Substitutions in a minibinder against a DUF4406 protein

The target is a bacterial DUF4406 domain-containing protein.

Target sequence: MLESEVVLKVYIIGPVTGCKDRNLGAFCDAAYRLAEAGYEPVIPHSVVPEDAGWPRALLASVHRMLECDGVAMLPGWEHSQGACVERGVCLDIGLPPIKTVEEWIECSR

Starting binder: QEEEEEEGEESEEELEEMYEKQADEFMGILEKRLKKRGLLSPKSPKKLRKIRRRFLKAMRAEQKAERERAQ

A model of the two together, with the target as the first chain:
Amino acid sequence: MLESEVVLKVYIIGPVTGCKDRNLGAFCDAAYRLAEAGYEPVIPHSVVPEDAGWPRALLASVHRMLECDGVAMLPGWEHSQGACVERGVCLDIGLPPIKTVEEWIECSR
Amino acid sequence: QEEEEEEGEESEEELEEMYEKQADEFMGILEKRLKKRGLLSPKSPKKLRKIRRRFLKAMRAEQKAERERAQ
Repeated sequence: MLESEVVLKVYIIGPVTGCKDRNLGAFCDAAYRLAEAGYEPVIPHSVVPEDAGWPRALLASVHRMLECDGVAMLPGWEHSQGACVERGVCLDIGLPPIKTVEEWIECSR
Repeated sequence: QEEEEEEGEESEEELEEMYEKQADEFMGILEKRLKKRGLLSPKSPKKLRKIRRRFLKAMRAEQKAERERAQ
């Protein structure tokens, strides 16, 4: 094996559409905190084209989310239609595990 | 004052057809990946129908919001 351990990928979900600057600050802040905790964060901004229509953006997001080891919820997710769909997939299917950013950080200990 | 919708191109029926096609596409991809990962169970059909319904509801809500922003 090239590397001795695999870092868990955690996809971050939360409000994007309709937010100022697509809420990038909040996503990057959460990503930074998750990285400090030893996770590999993934945000939709690096996966989904800015000019994709909402349905295509959500499809791309779910594709990538399902390849991650976990999903982290930002505050405000309950007001985002896309985040609610993504969360519903995780909960109904049971994987990937979904937690708040804070919960992921607590689990890293 | 604005009593009727824009029926210039049957936008309501065409939008619903588009939503259904996108929902089918979304569910097809989701189901395929879940199957590959061994995550489908006897309860999956109920869960998949629920997810599809949420997707459609969310898409309609986003379309409405986009219209309101565009006036």

All structures and binding effects described here are computed predictions, not measurements.

The first mutant changes binder Ile29 to Gln, Ile51 to Met, Phe55 to Glu and Ala58 to Val. On the target, Ile29 touches His63; Ile51 touches Val89, Asp92 and Ile93; Phe55 touches Leu58; and Ala58 touches Trp54 and Gln81. Relative to the starting design, the substitutions make the predicted interaction much weaker. No reliable bound structure emerges. Placing a charge against target Leu58 is a plausible cause, though it is not tested alone. The starting design remains the incumbent, the best so far and the parent of the next mutant.

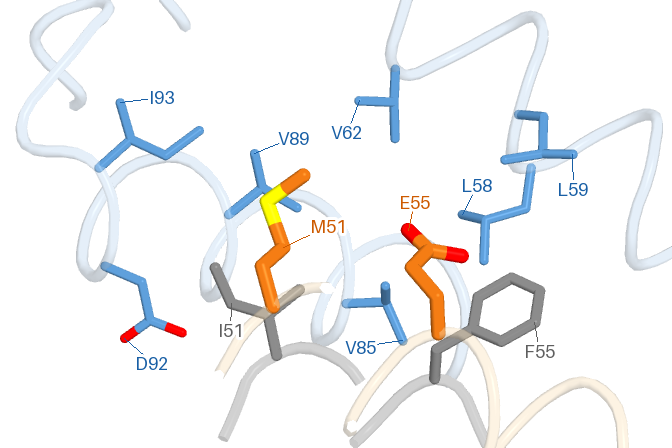
Ile51 to Met and Phe55 to Glu, with old side chains gray, new ones orange, and target residues, including Leu58, Val89 and Asp92, blue. Each close-up shows one of several predicted models, with close polar atoms joined by dashes; some don't hold up in repeat predictions, and the text doesn't count them.

Binder Arg33 to His replaces a residue that lies against target His63 and Leu66 and forms a salt bridge with Glu67. The mutant's predicted affinity is maintained. Histidine keeps contact with Leu66 and hydrogen-bonds to its backbone, perhaps offsetting the lost salt bridge. The incumbent stays.

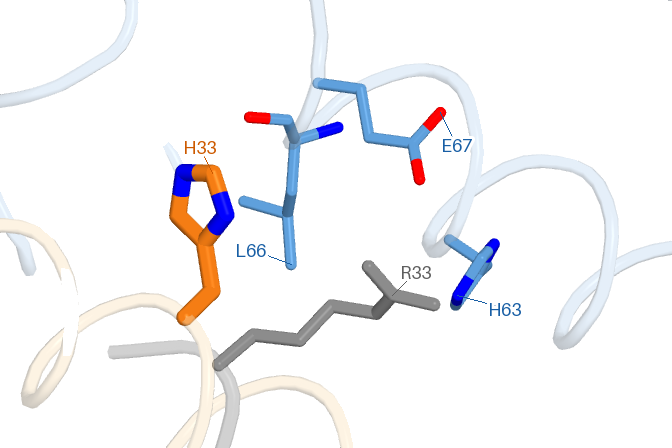
Arg33 to His beside target His63, Leu66 and Glu67.

The next mutant combines Gln22 to Asn, Pro45 to Lys, Met59 to Gln and Glu62 to Gln. Binder Gln22 touches target Pro55, Glu62 touches target Trp54, Met59 touches both, and Pro45 has no lasting contact. The expected effect on affinity is beneficial, and this becomes the incumbent. Asn22 still meets Pro55, both new glutamines meet Trp54, and binder Phe26 gains target Val85. Removing proline may steady the second helix, but no single substitution can be credited.

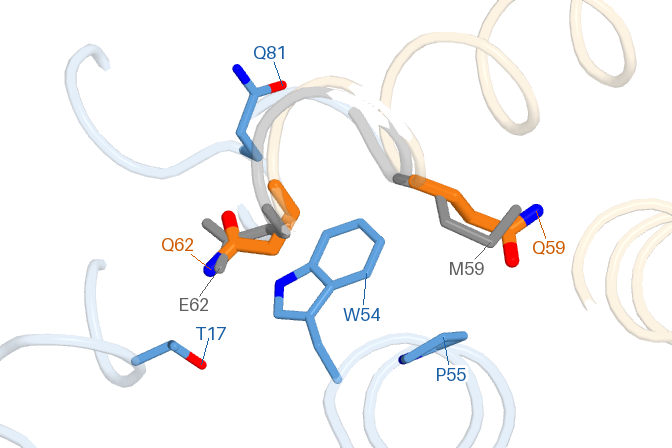
Glu62 to Gln and Met59 to Gln near target Trp54 and Pro55.

Binder Phe26 to Leu comes with Ala61 to Lys. The phenylalanine contacts target Leu59, Val62, Val85 and Val89, while the alanine grazes target Gln81. The mutant is predicted to bind better, and both substitutions are carried forward. Leu26 keeps only Leu59 and Val62, and Lys61 rests against Gln81. Leucine may fit the nonpolar patch more comfortably, or the longer lysine may supply the gain.

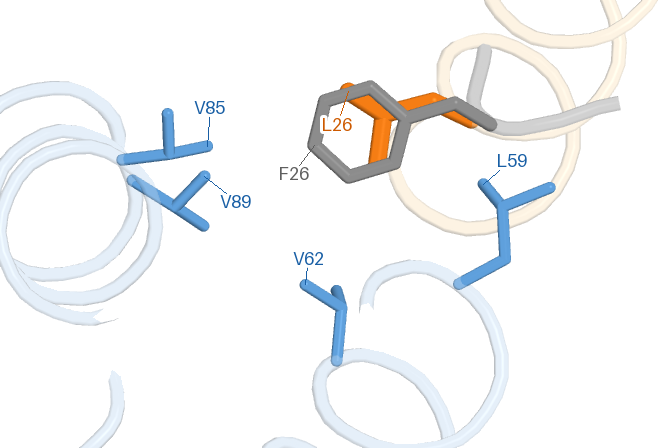
Phe26 to Leu among target Leu59, Val62, Val85 and Val89.

In the binder's first helix, Glu25 to Trp is paired with Ile29 to Thr. Glu25 forms a salt bridge with target Arg56 and touches Leu59; Ile29 touches target His63. Relative to the incumbent, the pair makes the modelled interaction much weaker and is dropped. Trp25 lies against Arg56 and Leu59, and Thr29 hydrogen-bonds to His63, but the salt bridge disappears, as does the hydrogen bond from binder Asn22 to Arg56. The new contacts probably cannot repay these polar losses.

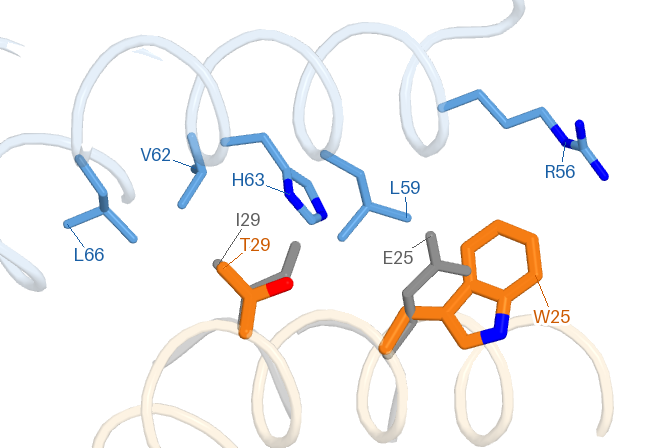
Glu25 to Trp and Ile29 to Thr near target Arg56, Leu59 and His63.

Binder Ile51 to Val shortens a side chain touching target Val89 and Asp92, while Ala65 to Ile alters one with no stable contact. Predicted affinity is maintained. Val51 keeps Asp92 but loses Val89, and Ile65 finds no partner, suggesting some latitude in size at position 51. Neither is kept.

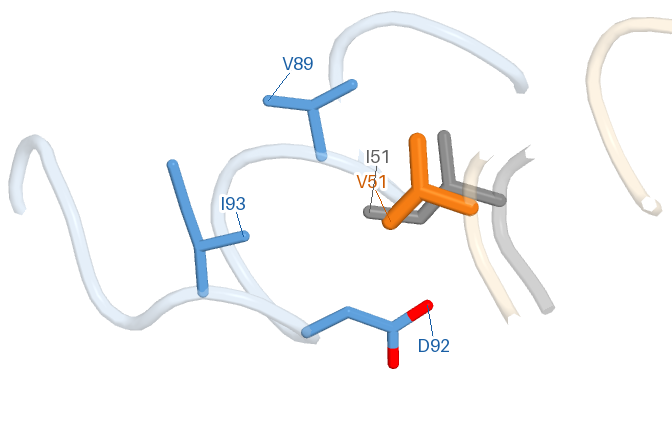
Ile51 to Val beside target Val89, Asp92 and Ile93.

Another mutant carries Glu25 to Trp, Leu30 to Glu, Arg33 to Tyr and Phe55 to Tyr. On the target, Glu25 engages Arg56 and Leu59; Leu30 meets Val89; Arg33 now reaches Leu95 and the Leu66 backbone; and Phe55 covers Trp54, Leu58 and Leu59. The expected effect on affinity is strongly detrimental, so the incumbent stands. The mutant cannot be placed confidently on the target. Likely liabilities include removing the charge that pairs with Arg56 and adding one beside nonpolar Val89.

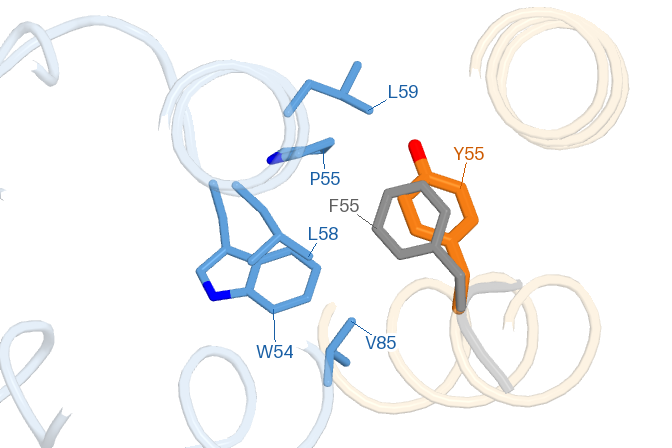
Phe55 to Tyr, overlaid on the incumbent's pose, near target Trp54, Leu58 and Leu59.

Next come Asn22 to Asp, Ile29 to Val, Leu30 to Glu and Lys47 to His. Binder Asn22 hydrogen-bonds to target Arg56, and Lys47 to the backbone of target Asp92; Ile29 and Leu30 touch target His63 and Val89, respectively. The mutant is predicted to bind far worse and is discarded. Its bound arrangement is uncertain. The recurrence of Glu30 suggests, without proving, that burying a carboxylate here is costly.

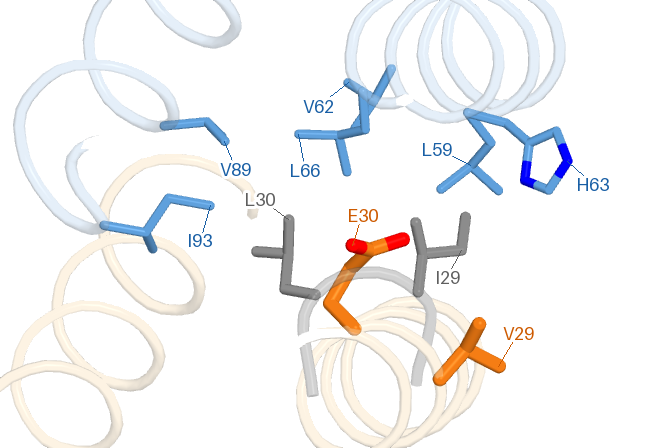
Leu30 to Glu and Ile29 to Val, overlaid on the incumbent's pose, near target His63 and Val89.

Binder Glu9 to Lys changes a residue with no lasting target contact, and Lys50 to Arg changes a salt-bridge partner of target Asp92. Together they make the predicted interaction neither stronger nor weaker. Arginine preserves the bridge, so either positive side chain appears adequate. The incumbent is retained.

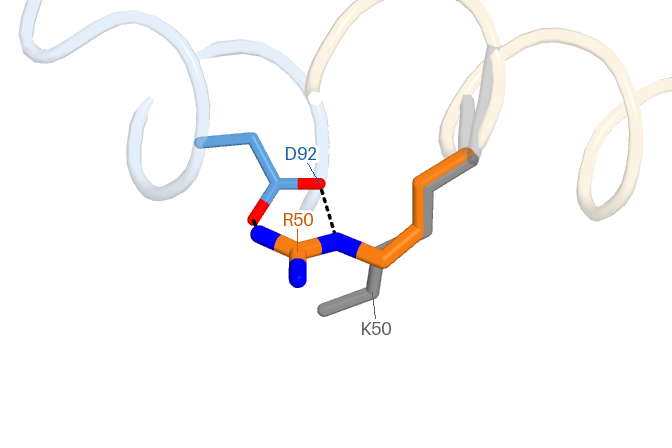
Lys50 to Arg beside target Asp92.

Binder Leu26 to Pro replaces the side chain resting on target Leu59 and Val62. Predicted affinity decreases sharply, and leucine stays. There is no dependable model of the complex, but proline lacks the backbone amide hydrogen that a helix uses and probably distorts the first helix where it meets the target.

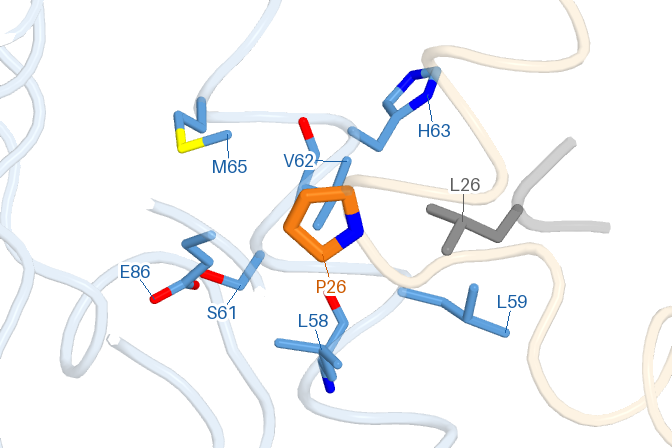
Leu26 to Pro, overlaid on the incumbent's pose, near target Leu59 and Val62.

Binder Arg33 to Ala trims a side chain that hydrogen-bonds to the backbone of target Leu66 and touches Leu95. The expected effect on affinity is beneficial, giving a new incumbent. Alanine only brushes Leu66, so the contacts do not explain the gain. Possibly it supports the helix while avoiding the cost of immobilizing a larger polar side chain.

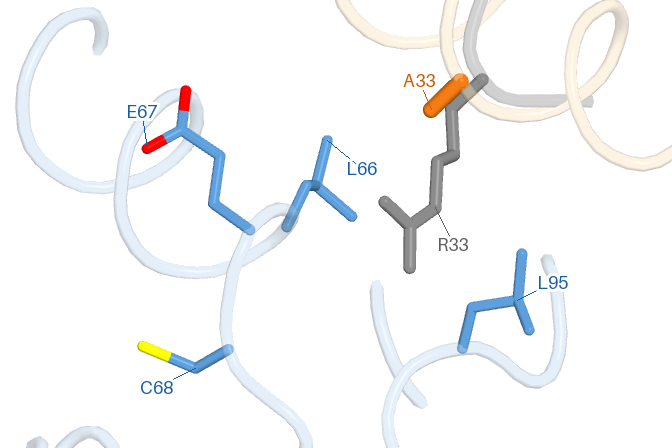
Arg33 to Ala near target Leu66, Glu67 and Leu95.

Glu25 to Gln, Ile29 to Val, Leu30 to Val and Glu66 to Ser are made together. On the target, Glu25 engages Arg56 and Leu59, Ile29 touches Leu59 and His63, Leu30 touches Val89, and Glu66 grazes Trp54. The mutant is predicted to bind worse and is set aside. Gln25 loses the salt bridge, Val29 trades target Leu59 for Val62, Val30 shifts to target Ile93, and Ser66 has no steady partner. Lost charge pairing and shorter nonpolar side chains may both contribute.

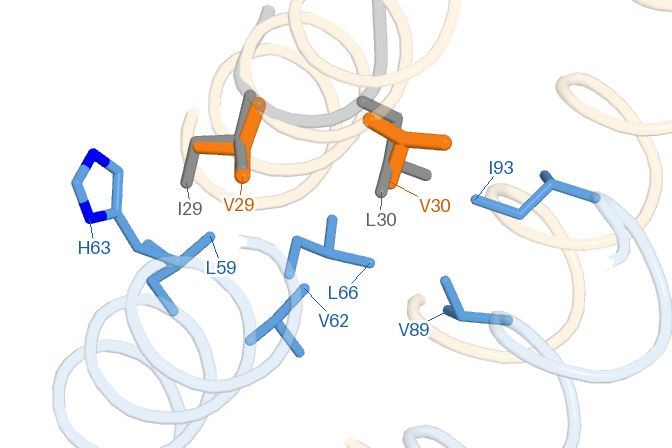
Ile29 to Val and Leu30 to Val near target Val62, His63, Val89 and Ile93.

Binder Lys21 to Arg and Arg67 to Val alter residues that make no persistent target contact. Relative to the incumbent, they leave the computed interaction about as strong. The new side chains also stay clear of the target, which probably explains the result. Neither is adopted.

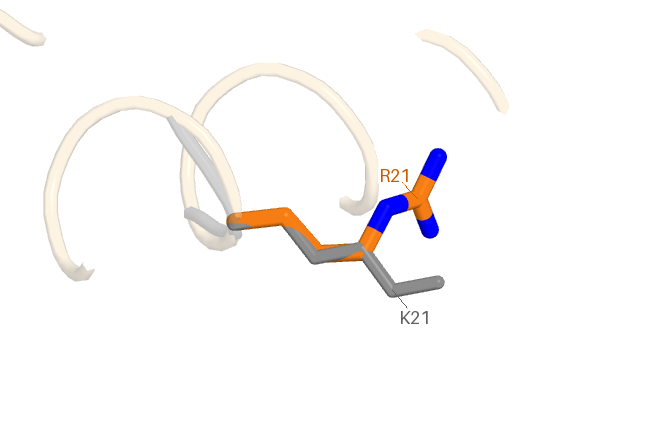
Lys21 to Arg, with no target residue near enough to draw.

The following mutant has Met18 to Glu, Leu48 to Val, Ile51 to Val and Glu68 to Ala. Binder Leu48 grazes target Ile93, Ile51 touches target Val89 and Asp92, and the others lack steady partners. Predicted affinity is maintained, and the incumbent stays. Val48 still grazes Ile93, and Val51 meets Asp92 and Ile93. Binder Lys47 loses its hydrogen bond, perhaps balanced by added packing from binder Leu30, Ala33 and Phe55.

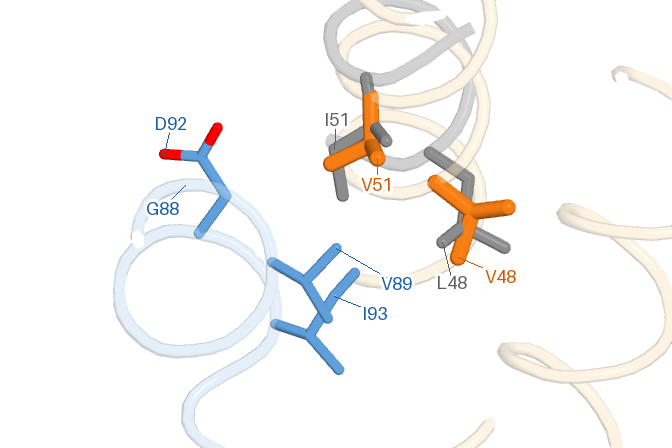
Ile51 to Val and Leu48 to Val near target Val89, Asp92 and Ile93.

Asn22 to Gln is combined with Leu26 to Val, Leu34 to Phe and Gln62 to Leu. On the target, Asn22 engages Arg56 and Leu59, Leu26 meets Leu59 and Val62, Leu34 meets Ile93, and Gln62 meets Trp54. The expected effect on affinity is strongly detrimental, and the set is rejected. Without a trustworthy bound structure the cause is unclear, although valine favors helices less than leucine and phenylalanine could crowd Ile93.

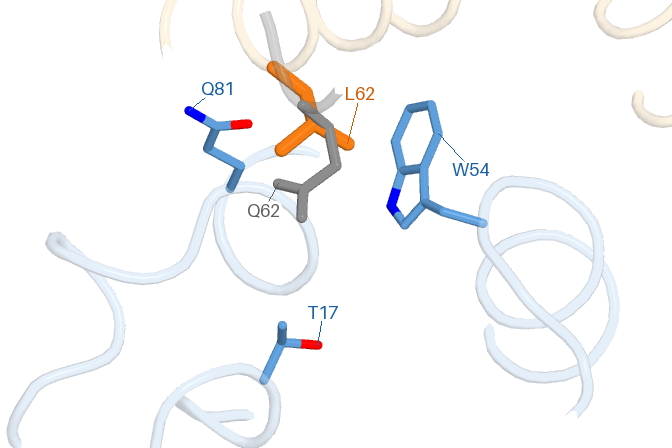
Gln62 to Leu near target Thr17, Trp54 and Gln81.

Binder Asn22 to Trp replaces a residue that hydrogen-bonds to target Arg56 and touches Leu59. The mutant is predicted to bind worse, so asparagine stays. Tryptophan spreads over target Pro55, Arg56 and Leu59, but the hydrogen bond is lost, along with binder Glu25's salt bridge. The bulky ring seems to disrupt the polar pairing around Arg56.

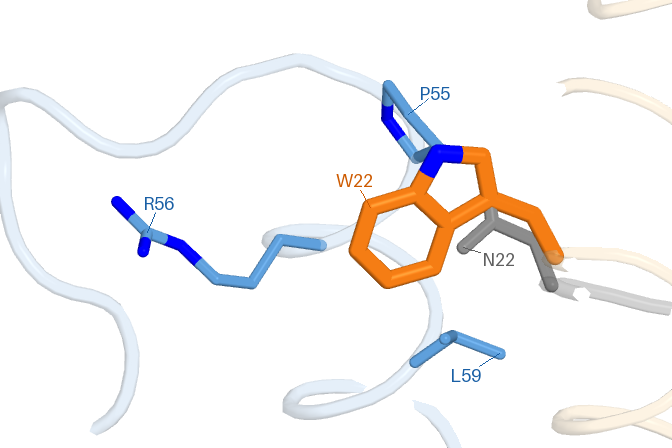
Asn22 to Trp beside target Pro55, Arg56 and Leu59.

The best design overall carries Gln22 to Asn, Phe26 to Leu, Arg33 to Ala, Pro45 to Lys, Met59 to Gln, Ala61 to Lys and Glu62 to Gln. It is predicted to bind far better than the starting design, and its interface is modelled with confidence.

Final binder: QEEEEEEGEESEEELEEMYEKNADELMGILEKALKKRGLLSPKSKKKLRKIRRRFLKAQRKQQKAERERAQ

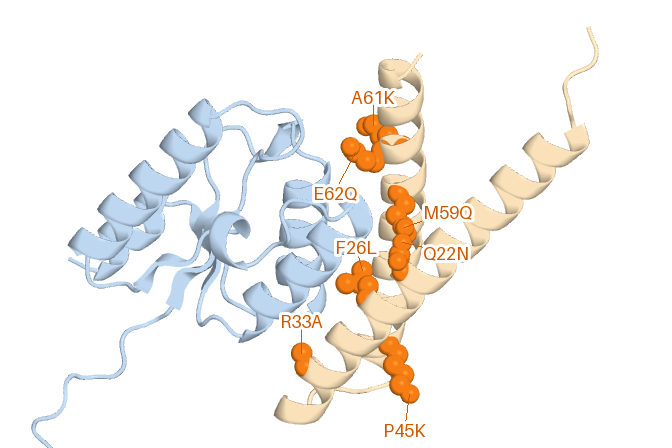
The final complex, with the target pale blue, the binder pale orange, and side chains that differ from the start as orange spheres.

The predictions favor a binder with nonpolar side chains at positions 26, 29, 30, 34, 51 and 55, covering target Leu58, Leu59, Val62, Val89 and Ile93. Around this core they favor a small hydrogen-bonding residue at 22 and an acid at 25 for target Arg56, with Lys47 and a positive residue at 50 for target Asp92. Binder Gln59, Lys61 and Gln62 meet target Pro55, Gln81 and Trp54, respectively, though their separate contributions are unknown. Alanine is preferred to arginine at 33, and valine is tolerated at 51. The predictions argue against proline at 26 and tryptophan at 22 and, less certainly because these changes came in combinations, against a charge at 30 or 55, a polar or shorter residue at 29, and loss of the acid at 25.